The target is the bacterial sulfur carrier protein ThiS: MVLHINGEARELPLEAASVRELLEHLDLGSKLILVELNREAVDRSSFDEVVVRDGDAIELVQFVGGG

The starting binder is an antibody Fv: VH: QVQLQQSGPRLVRPSQTLSLTCAISGDSITNIAISLSWIRQSPSRGLEWLGRTLYFKKFYNDYAVSVKSRITVNPDTSRNQFTLQLNSVTPEDTALYYCARILLKLEDDEDDYEDYWGQGTLVTVSS VL: QSALTQPASVSGSPGQSITISCTGTSSDIGRYDSVNWYQQHPDKAPKVLLYEVSERPSGVSSRFSGSKSGNTASLTISGLQAEDQADYHCSSYADSDETVFGGGTKLTVL

Folding the sequences together gives this model.
């Protein structure tokens, strides 16, 4: 599938993935990430359930320092 | 140049609402990648994180499970401040309360990590 | 009760190295590379010493280093100095979307 991640097209060898599976594929599974999918915020509690598909636009921002 | 100034009462009665304000100067609370937190400290519990509001295109709020039913953290962009409200307080809520601002690391790693803390407010919950 | 376990106190002599542990679970330290360490001197607010397990902010001495293995993070202070005498706190992000702190460790430099 092709996703638009932070405004850049990326080809991934997946047909569909949950947000959590996507983050794991991007080597971000242990990082704190804020996610918007198609301009809608994705709660972290929904990362296993929300699915990304071909053509989706995703914004990822790493959250650092958990104070 | 960033400074956090706390204000609010030092004595609160049991069952009332504790309200504290943290005013920020030297930066906007809607500047990118900012996390704004309330943290308290007591001799018996050490540091205890209570909650945060963080801005990325909109405000996201997270709360500690132990206080989630009683807590609200509110950003106020017009006054460049954020508040803590803790309902139904007991003497166990007696603590030194801090607000803190923590820079979120941006995708390109250009910003250095910095933390800014308010001066602390000692709040006593007593009859 | 703190969510992360730290020793209550540690001591060392000037010039020695010491290590402070911070133990959590697979739902916090074991899952996220989000461990922060804070130094706190008496009557002062805490200050970030390390973030993301091992990263040093500008101005923090390379005598301070961090690591983790499994569910346990470690802060190592080499070449102990008198001004290192302080309280040290660890924190981590957790699956509940909260930040959790350790109970704190009092370091005494003898």
């Amino acid at each position: 599938m092709v996703l638009h991640i932070n405004g850049e097209a990326r080809e991934l060898p997946l047909e569909a993935a949950s947000v959590r599976e996507l983050l794991e594929h991007l080597d971000l599974g242990s990082k704190l990430i804020l996610v918007e999918l198609n301009r809608e915020a994705v709660d972290r509690s929904s990362f296993d359930e929300v699915v990304v598909r071909d053509g989706d636009a995703i914004e990822l921002v790493q959250f650092v320092g958990g104070g | 140049q960033v400074q956090l100034q706390q204000s609010g009462p030092r004595l609160v009665r049991p069952s009332q609402t504790l309200s504290l304000t943290c005013a920020i100067s030297g930066d906007s609370i809607t500047n990118i990648a900012i996390s704004l937190s309330w943290i308290r400290q007591s001799p018996s519990r050490g540091l205890e994180w209570l909650g945060r509001t963080l801005y990325f295109k909109k405000f996201y709020n997270d709360y500690a499970v132990s206080v989630k039913s009683r807590i609200t953290v509110n950003p106020d962009t017009s006054r460049n401040q954020f508040t803590l409200q803790l309902n139904s307080v007991t003497p166990e809520d007696t603590a030194l309360y801090y607000c803190a601002r923590i820079l979120l690391k941006l995708e390109d790693d250009e910003d250095d990590y910095e933390d800014y803390w308010g001066q602390g407010t000692l709040v006593t919950v007593s009859s | 009760q703190s969510a992360l376990t730290q020793p209550a106190s540690v001591s060392g002599s000037p010039g020695q190295s010491i290590t402070i542990s911070c133990t959590g679970t697979s739902s916090d330290i074991g899952r996220y590379d989000s461990v922060n360490w804070y130094q706190q001197h008496p009557d002062k607010a805490p200050k970030v010493l390390l973030y993301e397990v091992s990263e040093r902010p500008s101005g923090v001495s390379s005598r301070f280093s961090g690591s983790k293995s499994g569910n346990t993070a470690s802060l190592t202070i080499s070449g102990l100095q008198a001004e290192d005498q302080a309280d040290y706190h660890c924190s981590s992000y957790a699956d509940s979307d909260e930040t959790v702190f350790g109970g704190g460790t009092k370091l005494t430099v003898l």

Binder residues are marked HC (heavy chain) or LC (light chain) and numbered sequentially along each chain; unmarked residues belong to ThiS. The site combines a hydrophobic patch (Leu32, Leu34, Ala41, Val61), polar neighbours such as Ser30 and Arg44, and a tail running from Phe63 and Val64 through three glycines to Gly67. At the start, CDR-H2 covers Leu34 and Ala41, the light chain meets Ser30, Leu32 and Arg44, and both chains touch the tail. All structures and outcomes here come from predicting complexes and scoring their interfaces, not from measurement.

## Design 1: Proline and asparagine

HC Leu103 has no steady target contact, while LC Asp97 forms a salt bridge with Arg44. What follows from HC Leu103 to Pro and LC Asp97 to Asn?

The design scores about level with the start, which stays. HC Pro103 grazes Val64 and Gly65, and LC Asn97 still rests against Arg44. The salt bridge seems dispensable, unless the proline offsets its loss.

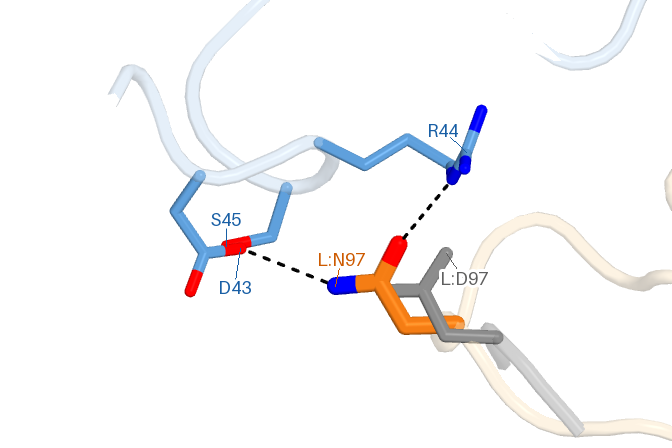
LC Asp97 to Asn beside Asp43, Arg44 and Ser45, with the old side chain gray, the new one orange and target residues blue. Dashes in these pictures mark polar contacts in a single prediction; the description keeps to bonds found in a majority of the models.

## Design 2: Moving a charge

HC Arg52 lightly touches the tail, and HC Leu104 lies against Phe63. How do HC Arg52 to Ile and HC Leu104 to Lys fare?

They score below the start. No reliable pose emerges, so contacts cannot explain the result, although a charged lysine is plausibly a poor neighbour for Phe63.

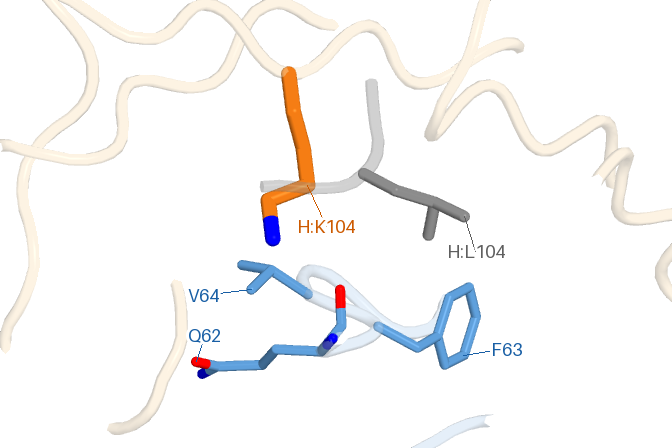
HC Leu104 to Lys near Gln62, Phe63 and Val64, with the variant laid onto the earlier pose.

## Design 3: Histidine and phenylanine at HC 35 and 60

Suppose we make HC Ser35 to His, where the serine has no consistent partner, and HC Tyr60 to Phe, where the tyrosine touches Ala41. Which way does the score go?

The pair is superior by the score and becomes the best design so far. In a shifted pose, HC His35 meets Gly66 and hydrogen-bonds to the Gly67 backbone, while HC Phe60 spans Ala41, Val42 and Asp43. Histidine's longer reach may help, as may a ring with no hydroxyl to bury; their shares cannot be separated.

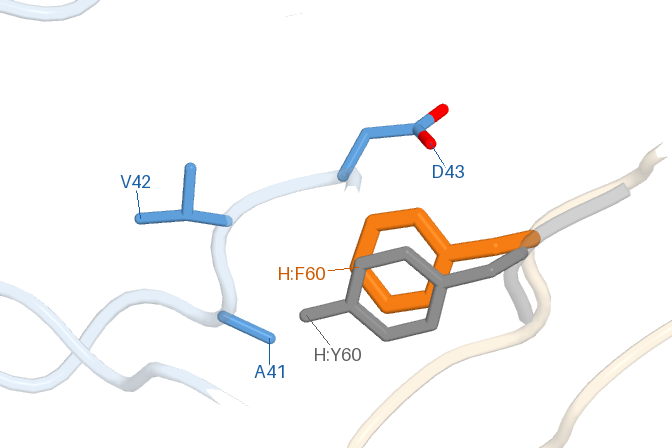
HC Tyr60 to Phe beside Ala41, Val42 and Asp43, with the earlier binder laid onto the variant's pose.

## Design 4: Tyrosine and valine

HC Phe56 sits on Leu34 and Ala41, and HC Leu104 on Phe63. What do HC Phe56 to Tyr and HC Leu104 to Val do?

This design scores below the best design so far. HC Tyr56 touches Leu34 and Val61, and HC Val104 keeps Phe63, but HC Phe60 lets go of Val42 and Asp43. Even conservative replacements may unsettle neighbouring packing.

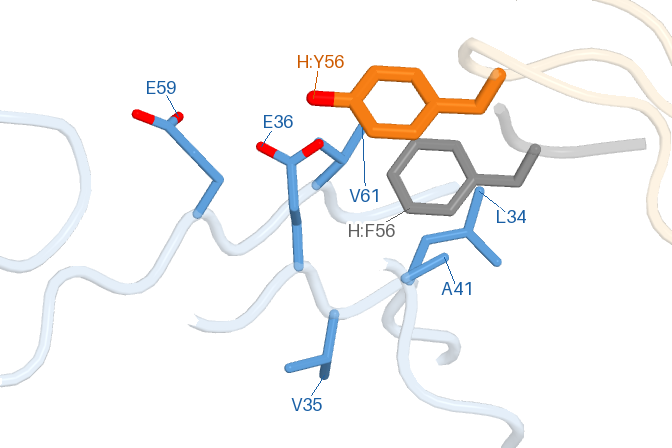
HC Phe56 to Tyr among Leu34, Ala41 and Val61.

## Design 5: Glycine in CDR-H3

HC Leu103 still makes no lasting contact with ThiS. Does HC Leu103 to Gly matter?

It does: the design scores above design 3 and is carried forward. The glycine only brushes Val64, but HC Ala33 gains Phe63, and HC His35 reaches Gly65 and moves its hydrogen bond from the Gly67 backbone to that of Val64. Less bulk or more flexibility probably lets the tail settle differently.

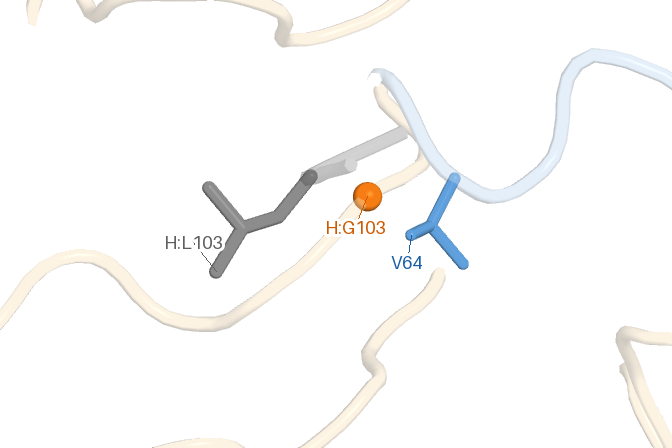
HC Leu103 to Gly near Val64, with the earlier binder laid onto the variant's pose.

## Design 6: Histidine in CDR-H2

HC Lys57 now forms a salt bridge with Glu36. What would you expect from HC Lys57 to His?

The score is essentially unchanged, and lysine stays. Histidine lies against Glu36 and hydrogen-bonds to it, suggesting that a polar partner can stand in for a charged one.

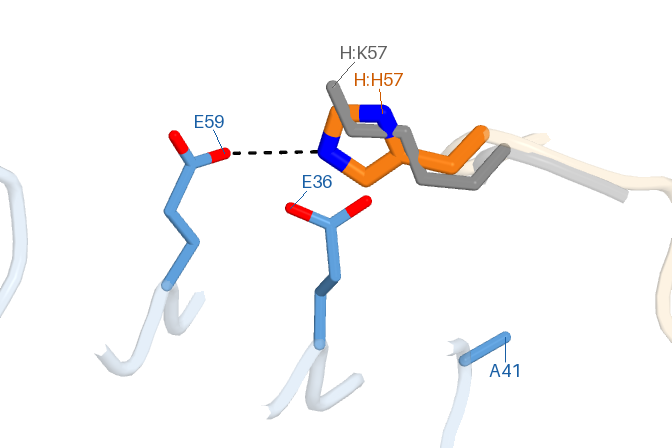
HC Lys57 to His with Glu36, Ala41 and Glu59.

## Design 7: Three loops

HC Ile32 touches Val61, LC Tyr32 touches Leu32, and LC Ser91 hydrogen-bonds to the Gly67 backbone. LC Tyr93 contacts Leu32, Phe63 and Gly66 and hydrogen-bonds to Arg44. What comes of HC Ile32 to Val, LC Tyr32 to Asn, LC Ser91 to Ile and LC Tyr93 to Phe?

The combination is inferior by the score. The pose shifts, HC Val32 meets Phe63, LC Asn32 barely reaches Ser30, LC Ile91 has no steady partner, and LC Phe93 touches only Gly66 and Gly67. Losing those hydrogen bonds and the aromatic cover on Leu32 is the likely cost.

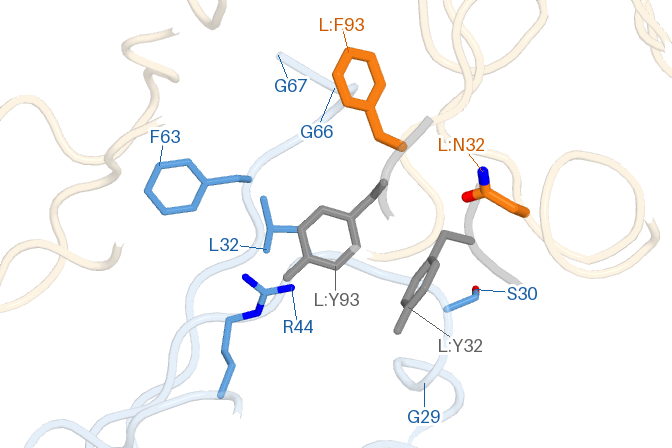
LC Tyr93 to Phe and LC Tyr32 to Asn around Ser30, Leu32, Arg44 and Gly66.

## Design 8: Aromatic to aliphatic

HC Phe60 rests on Ala41 and Asp43, while LC Tyr93 links Leu32, Arg44 and the tail. How do HC Phe60 to Val and LC Tyr93 to Leu compare?

They score far below the best design so far. HC Val60 loses steady contact, and LC Leu93 retains only Leu32. These smaller side chains apparently cannot span the gaps that the rings fill.

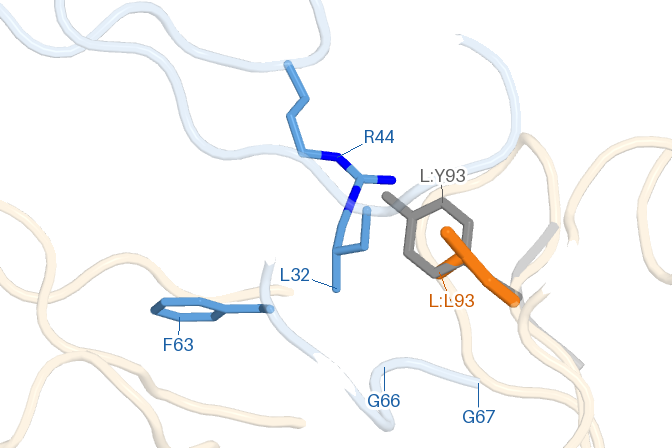
LC Tyr93 to Leu among Leu32, Arg44, Phe63 and Gly66.

## Design 9: Two aspartates

LC Asp33 hydrogen-bonds to Ser30 through both backbone and side chain, and LC Asp97 now only skims Arg44 and Ser45. Where do LC Asp33 to Ile and LC Asp97 to Asn lead?

The result scores above design 5, and both replacements are kept. LC Ile33 preserves the backbone bond, LC Asn97 settles against Arg44, and HC Tyr113 and LC Ser34 gain hydrogen bonds to the tail's backbone. The benefit may therefore be partly indirect.

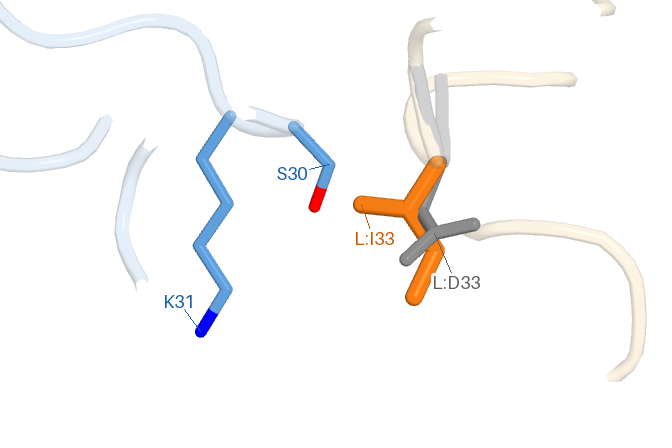
LC Asp33 to Ile beside Ser30 and Lys31.

## Design 10: Polar groups in CDR-H2

HC Phe56 now covers Leu34 and Glu59 through Val61, and HC Phe60 covers Leu34 and Ala41. What about HC Phe56 to Tyr with HC Phe60 to Arg?

By the score, this is far inferior. HC Tyr56 keeps only Leu34 and Val61, and HC Arg60 makes glancing contacts, with no salt bridge to nearby Asp43. A flexible, charged side chain seems ill suited to this largely nonpolar spot.

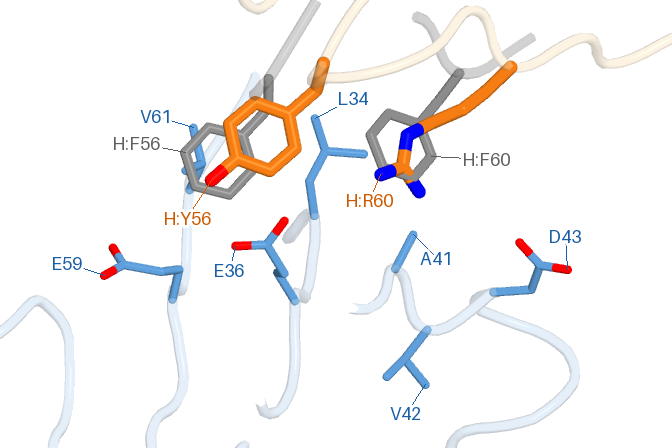
HC Phe56 to Tyr and HC Phe60 to Arg around Leu34, Ala41, Asp43 and Val61.

## Design 11: Alanine in CDR-H2

HC Phe60 remains on Leu34 and Ala41. What does HC Phe60 to Ala do by itself?

It scores far below the best design so far. Alanine makes no steady contact, and HC His35 and HC Ser37 lose hydrogen bonds to the tail. This single replacement isolates the phenylalanine's importance, and suggests that its ring also helps position the rest of the interface.

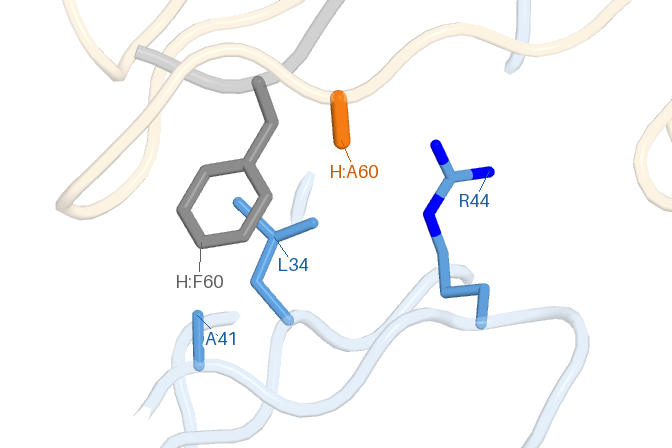
HC Phe60 to Ala with Leu34, Ala41 and Arg44.

## Design 12: Four loops

HC Lys57 pairs with Glu36 and touches Glu59, LC Ile33 shares a backbone hydrogen bond with Ser30, and HC Lys105 and LC Asp95 lack steady partners. How do HC Lys57 to Gln, HC Lys105 to Leu, LC Ile33 to Ser and LC Asp95 to Ile turn out?

Together they score above design 9 and become the best design so far. HC Gln57 hydrogen-bonds to Glu36 and the backbones of Arg39 and Ala41, as suits an amide that both donates and accepts. LC Ser33 adds bonds to Ser30 and Lys31. HC Leu105 finds no partner and LC Ile95 just grazes Arg20, so the polar replacements are the likelier contributors, though neither is isolated.

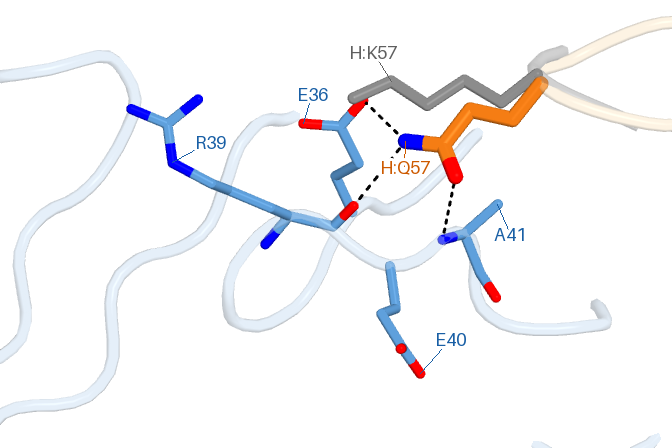
HC Lys57 to Gln among Glu36, Arg39, Glu40 and Ala41, with the earlier binder laid onto the variant's pose.

## Design 13: Across both chains

HC Phe56 contacts Leu34 through Glu36, Ala41 and Val61. HC Tyr113 lies on Val64 and Gly65, LC Glu52 on Val64, and LC Asn97 hydrogen-bonds to the Arg44 backbone. What happens with HC Phe56 to Met, HC Tyr113 to Gly, LC Glu52 to Asp and LC Asn97 to Asp?

The design is far inferior by the score. HC Met56 misses Ala41 and Val61, HC Gly113 leaves the tail, and LC Asp97 hardly reaches Arg44. These losses presumably outweigh a new bond from LC Asp52 to the Gly65 backbone.

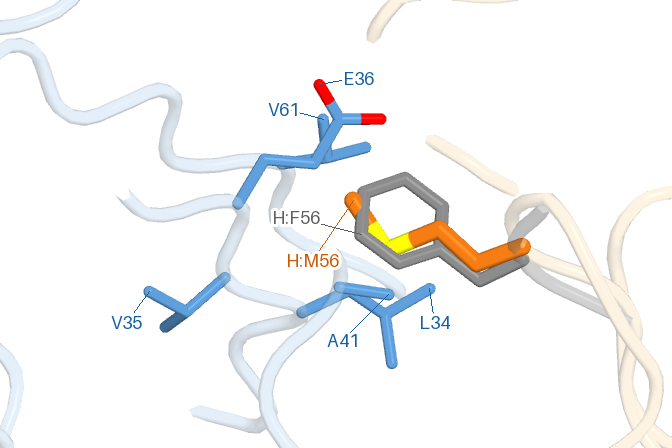
HC Phe56 to Met among Leu34, Val35, Glu36, Ala41 and Val61.

## Design 14: Small polar residues

HC Asn31 has no regular contact, whereas LC Ser34 touches Leu32 and hydrogen-bonds to the Gly66 and Gly67 backbones. Do HC Asn31 to Ser and LC Ser34 to Thr move the score?

Hardly at all, and neither is kept. HC Ser31 remains unengaged, and LC Thr34 retains Leu32 without the tail bonds. New bonds from HC Tyr113 to Gly65 and LC Arg31 to Gly29 may compensate.

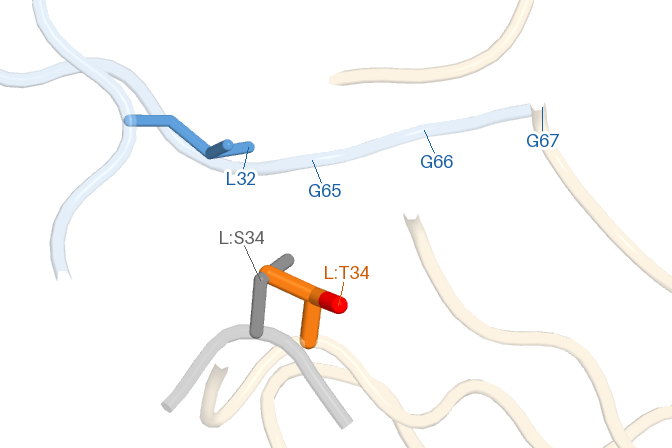
LC Ser34 to Thr beside Leu32 and Gly65 through Gly67.

## Design 15: CDR-H2 and CDR-L3

HC Phe56 covers the Leu34 patch, HC Gln57 bonds to Glu36, Arg39 and Ala41, HC Phe60 meets Ala41 and Asp43, and LC Asn97 holds Arg44. What results from HC Phe56 to Tyr, HC Gln57 to Lys, HC Phe60 to Leu and LC Asn97 to Asp?

This set scores far below the best design so far. HC Tyr56 hydrogen-bonds to Glu36, and HC Lys57 and LC Asp97 form salt bridges with Glu36 and Arg44 respectively. Yet the amides' bonds to the target backbone vanish, and HC Leu60 misses Ala41. Charge pairing apparently cannot repay the lost fit.

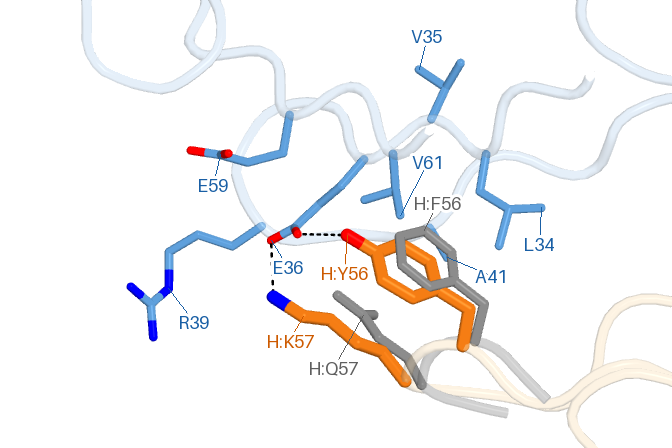
HC Phe56 to Tyr and HC Gln57 to Lys around Leu34, Glu36, Arg39 and Ala41.

## Design 16: A pair in CDR-L1

LC Tyr32 lies over Ser30 and Leu32, and LC Ser34 connects Leu32 with the tail. How do LC Tyr32 to Thr and LC Ser34 to Gly fare?

They prove far inferior by the score. LC Thr32 merely brushes Ser30, LC Gly34 has no steady contact, and LC Ser33 loses its bond to Lys31. The shorter side chains probably leave Leu32 poorly covered.

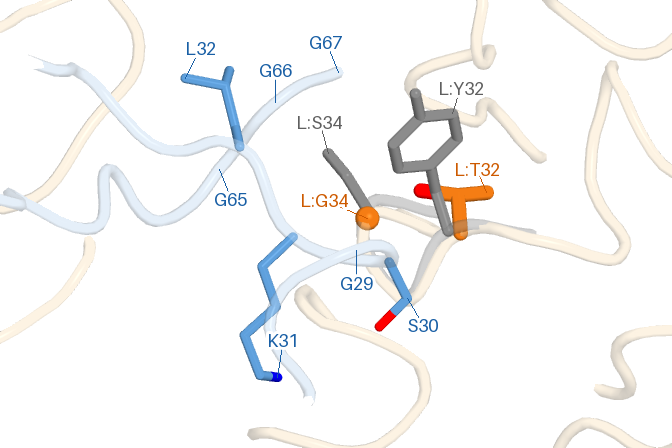
LC Tyr32 to Thr and LC Ser34 to Gly near Ser30, Lys31, Leu32 and Gly66.

## Design 17: Threonine alone

With LC Ser34 still touching Leu32 and bonding to the tail, what does LC Ser34 to Thr do alone?

It scores on a par with the best design so far, so serine stays. Threonine presses against Leu32 and Gly65, and HC Leu106 gains Val64. Added packing may balance the lost hydrogen bonds.

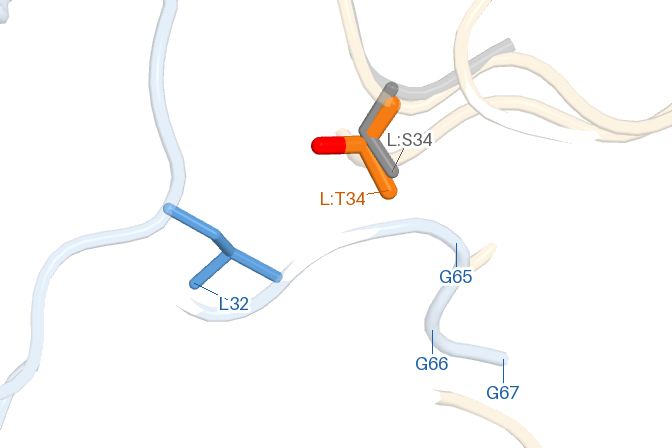
LC Ser34 to Thr with Leu32, Gly65, Gly66 and Gly67.

## Design 18: Glycine and tyrosine

HC Ala33 lightly touches Leu34 and Phe63, while HC Phe56 spreads from Ala41 across Leu34 to Val61. What do you expect of HC Ala33 to Gly and HC Phe56 to Tyr?

The pair scores below the best design so far. HC Gly33 skims Phe63, HC Tyr56 keeps only Val61, and HC Gln57 loses its bonds to Arg39 and Ala41. The added hydroxyl may disturb the loop's seating, though the glycine could contribute.

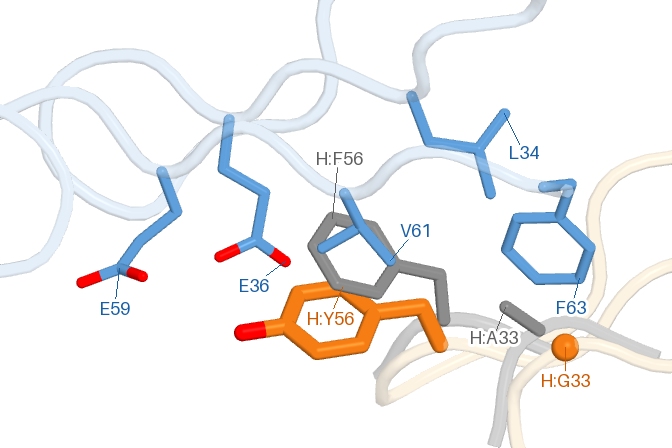
HC Phe56 to Tyr and HC Ala33 to Gly near Leu34, Val61 and Phe63, with the earlier binder laid onto the variant's pose.

## What does ThiS want from a binder?

Design 12 is the best overall and scores far above the start. It carries HC Ser35 to His, HC Lys57 to Gln, HC Tyr60 to Phe, HC Leu103 to Gly, HC Lys105 to Leu, LC Asp33 to Ser, LC Asp95 to Ile and LC Asp97 to Asn.

Its sequence is: VH: QVQLQQSGPRLVRPSQTLSLTCAISGDSITNIAIHLSWIRQSPSRGLEWLGRTLYFQKFFNDYAVSVKSRITVNPDTSRNQFTLQLNSVTPEDTALYYCARIGLLLEDDEDDYEDYWGQGTLVTVSS VL: QSALTQPASVSGSPGQSITISCTGTSSDIGRYSSVNWYQQHPDKAPKVLLYEVSERPSGVSSRFSGSKSGNTASLTISGLQAEDQADYHCSSYAISNETVFGGGTKLTVL

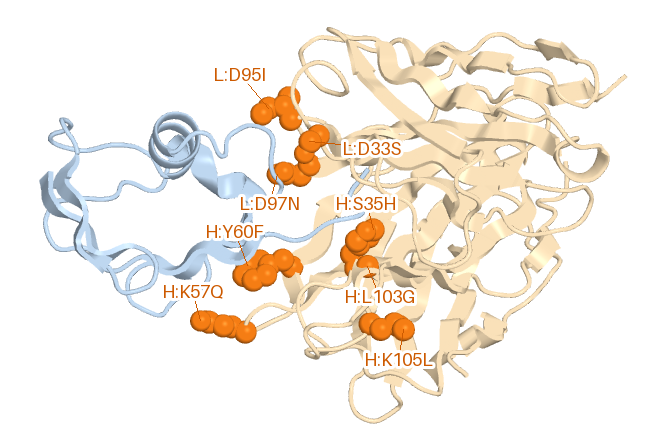
The final complex, with ThiS pale blue, the binder pale orange and side chains that differ from the start as orange spheres.

The predictions favor aromatic rings over the hydrophobic patch: phenylalanines at HC 56 and HC 60 around Leu34 and Ala41, and tyrosines at LC 32 and LC 93 on Leu32. The evidence is cleanest for HC Phe60, since the others change only alongside further replacements.

Around that patch, they favor neutral hydrogen-bonding side chains that reach the target's backbone: HC Gln57, LC Ser33 and LC Asn97. The tail is best accommodated in the models by HC His35 and HC Tyr113, with glycine at HC 103 and serine or threonine at LC 34.

The predictions argue against shrinking the contact rings, placing arginine at HC 60 or tyrosine at HC 56, and giving up close packing and backbone hydrogen bonds for salt bridges.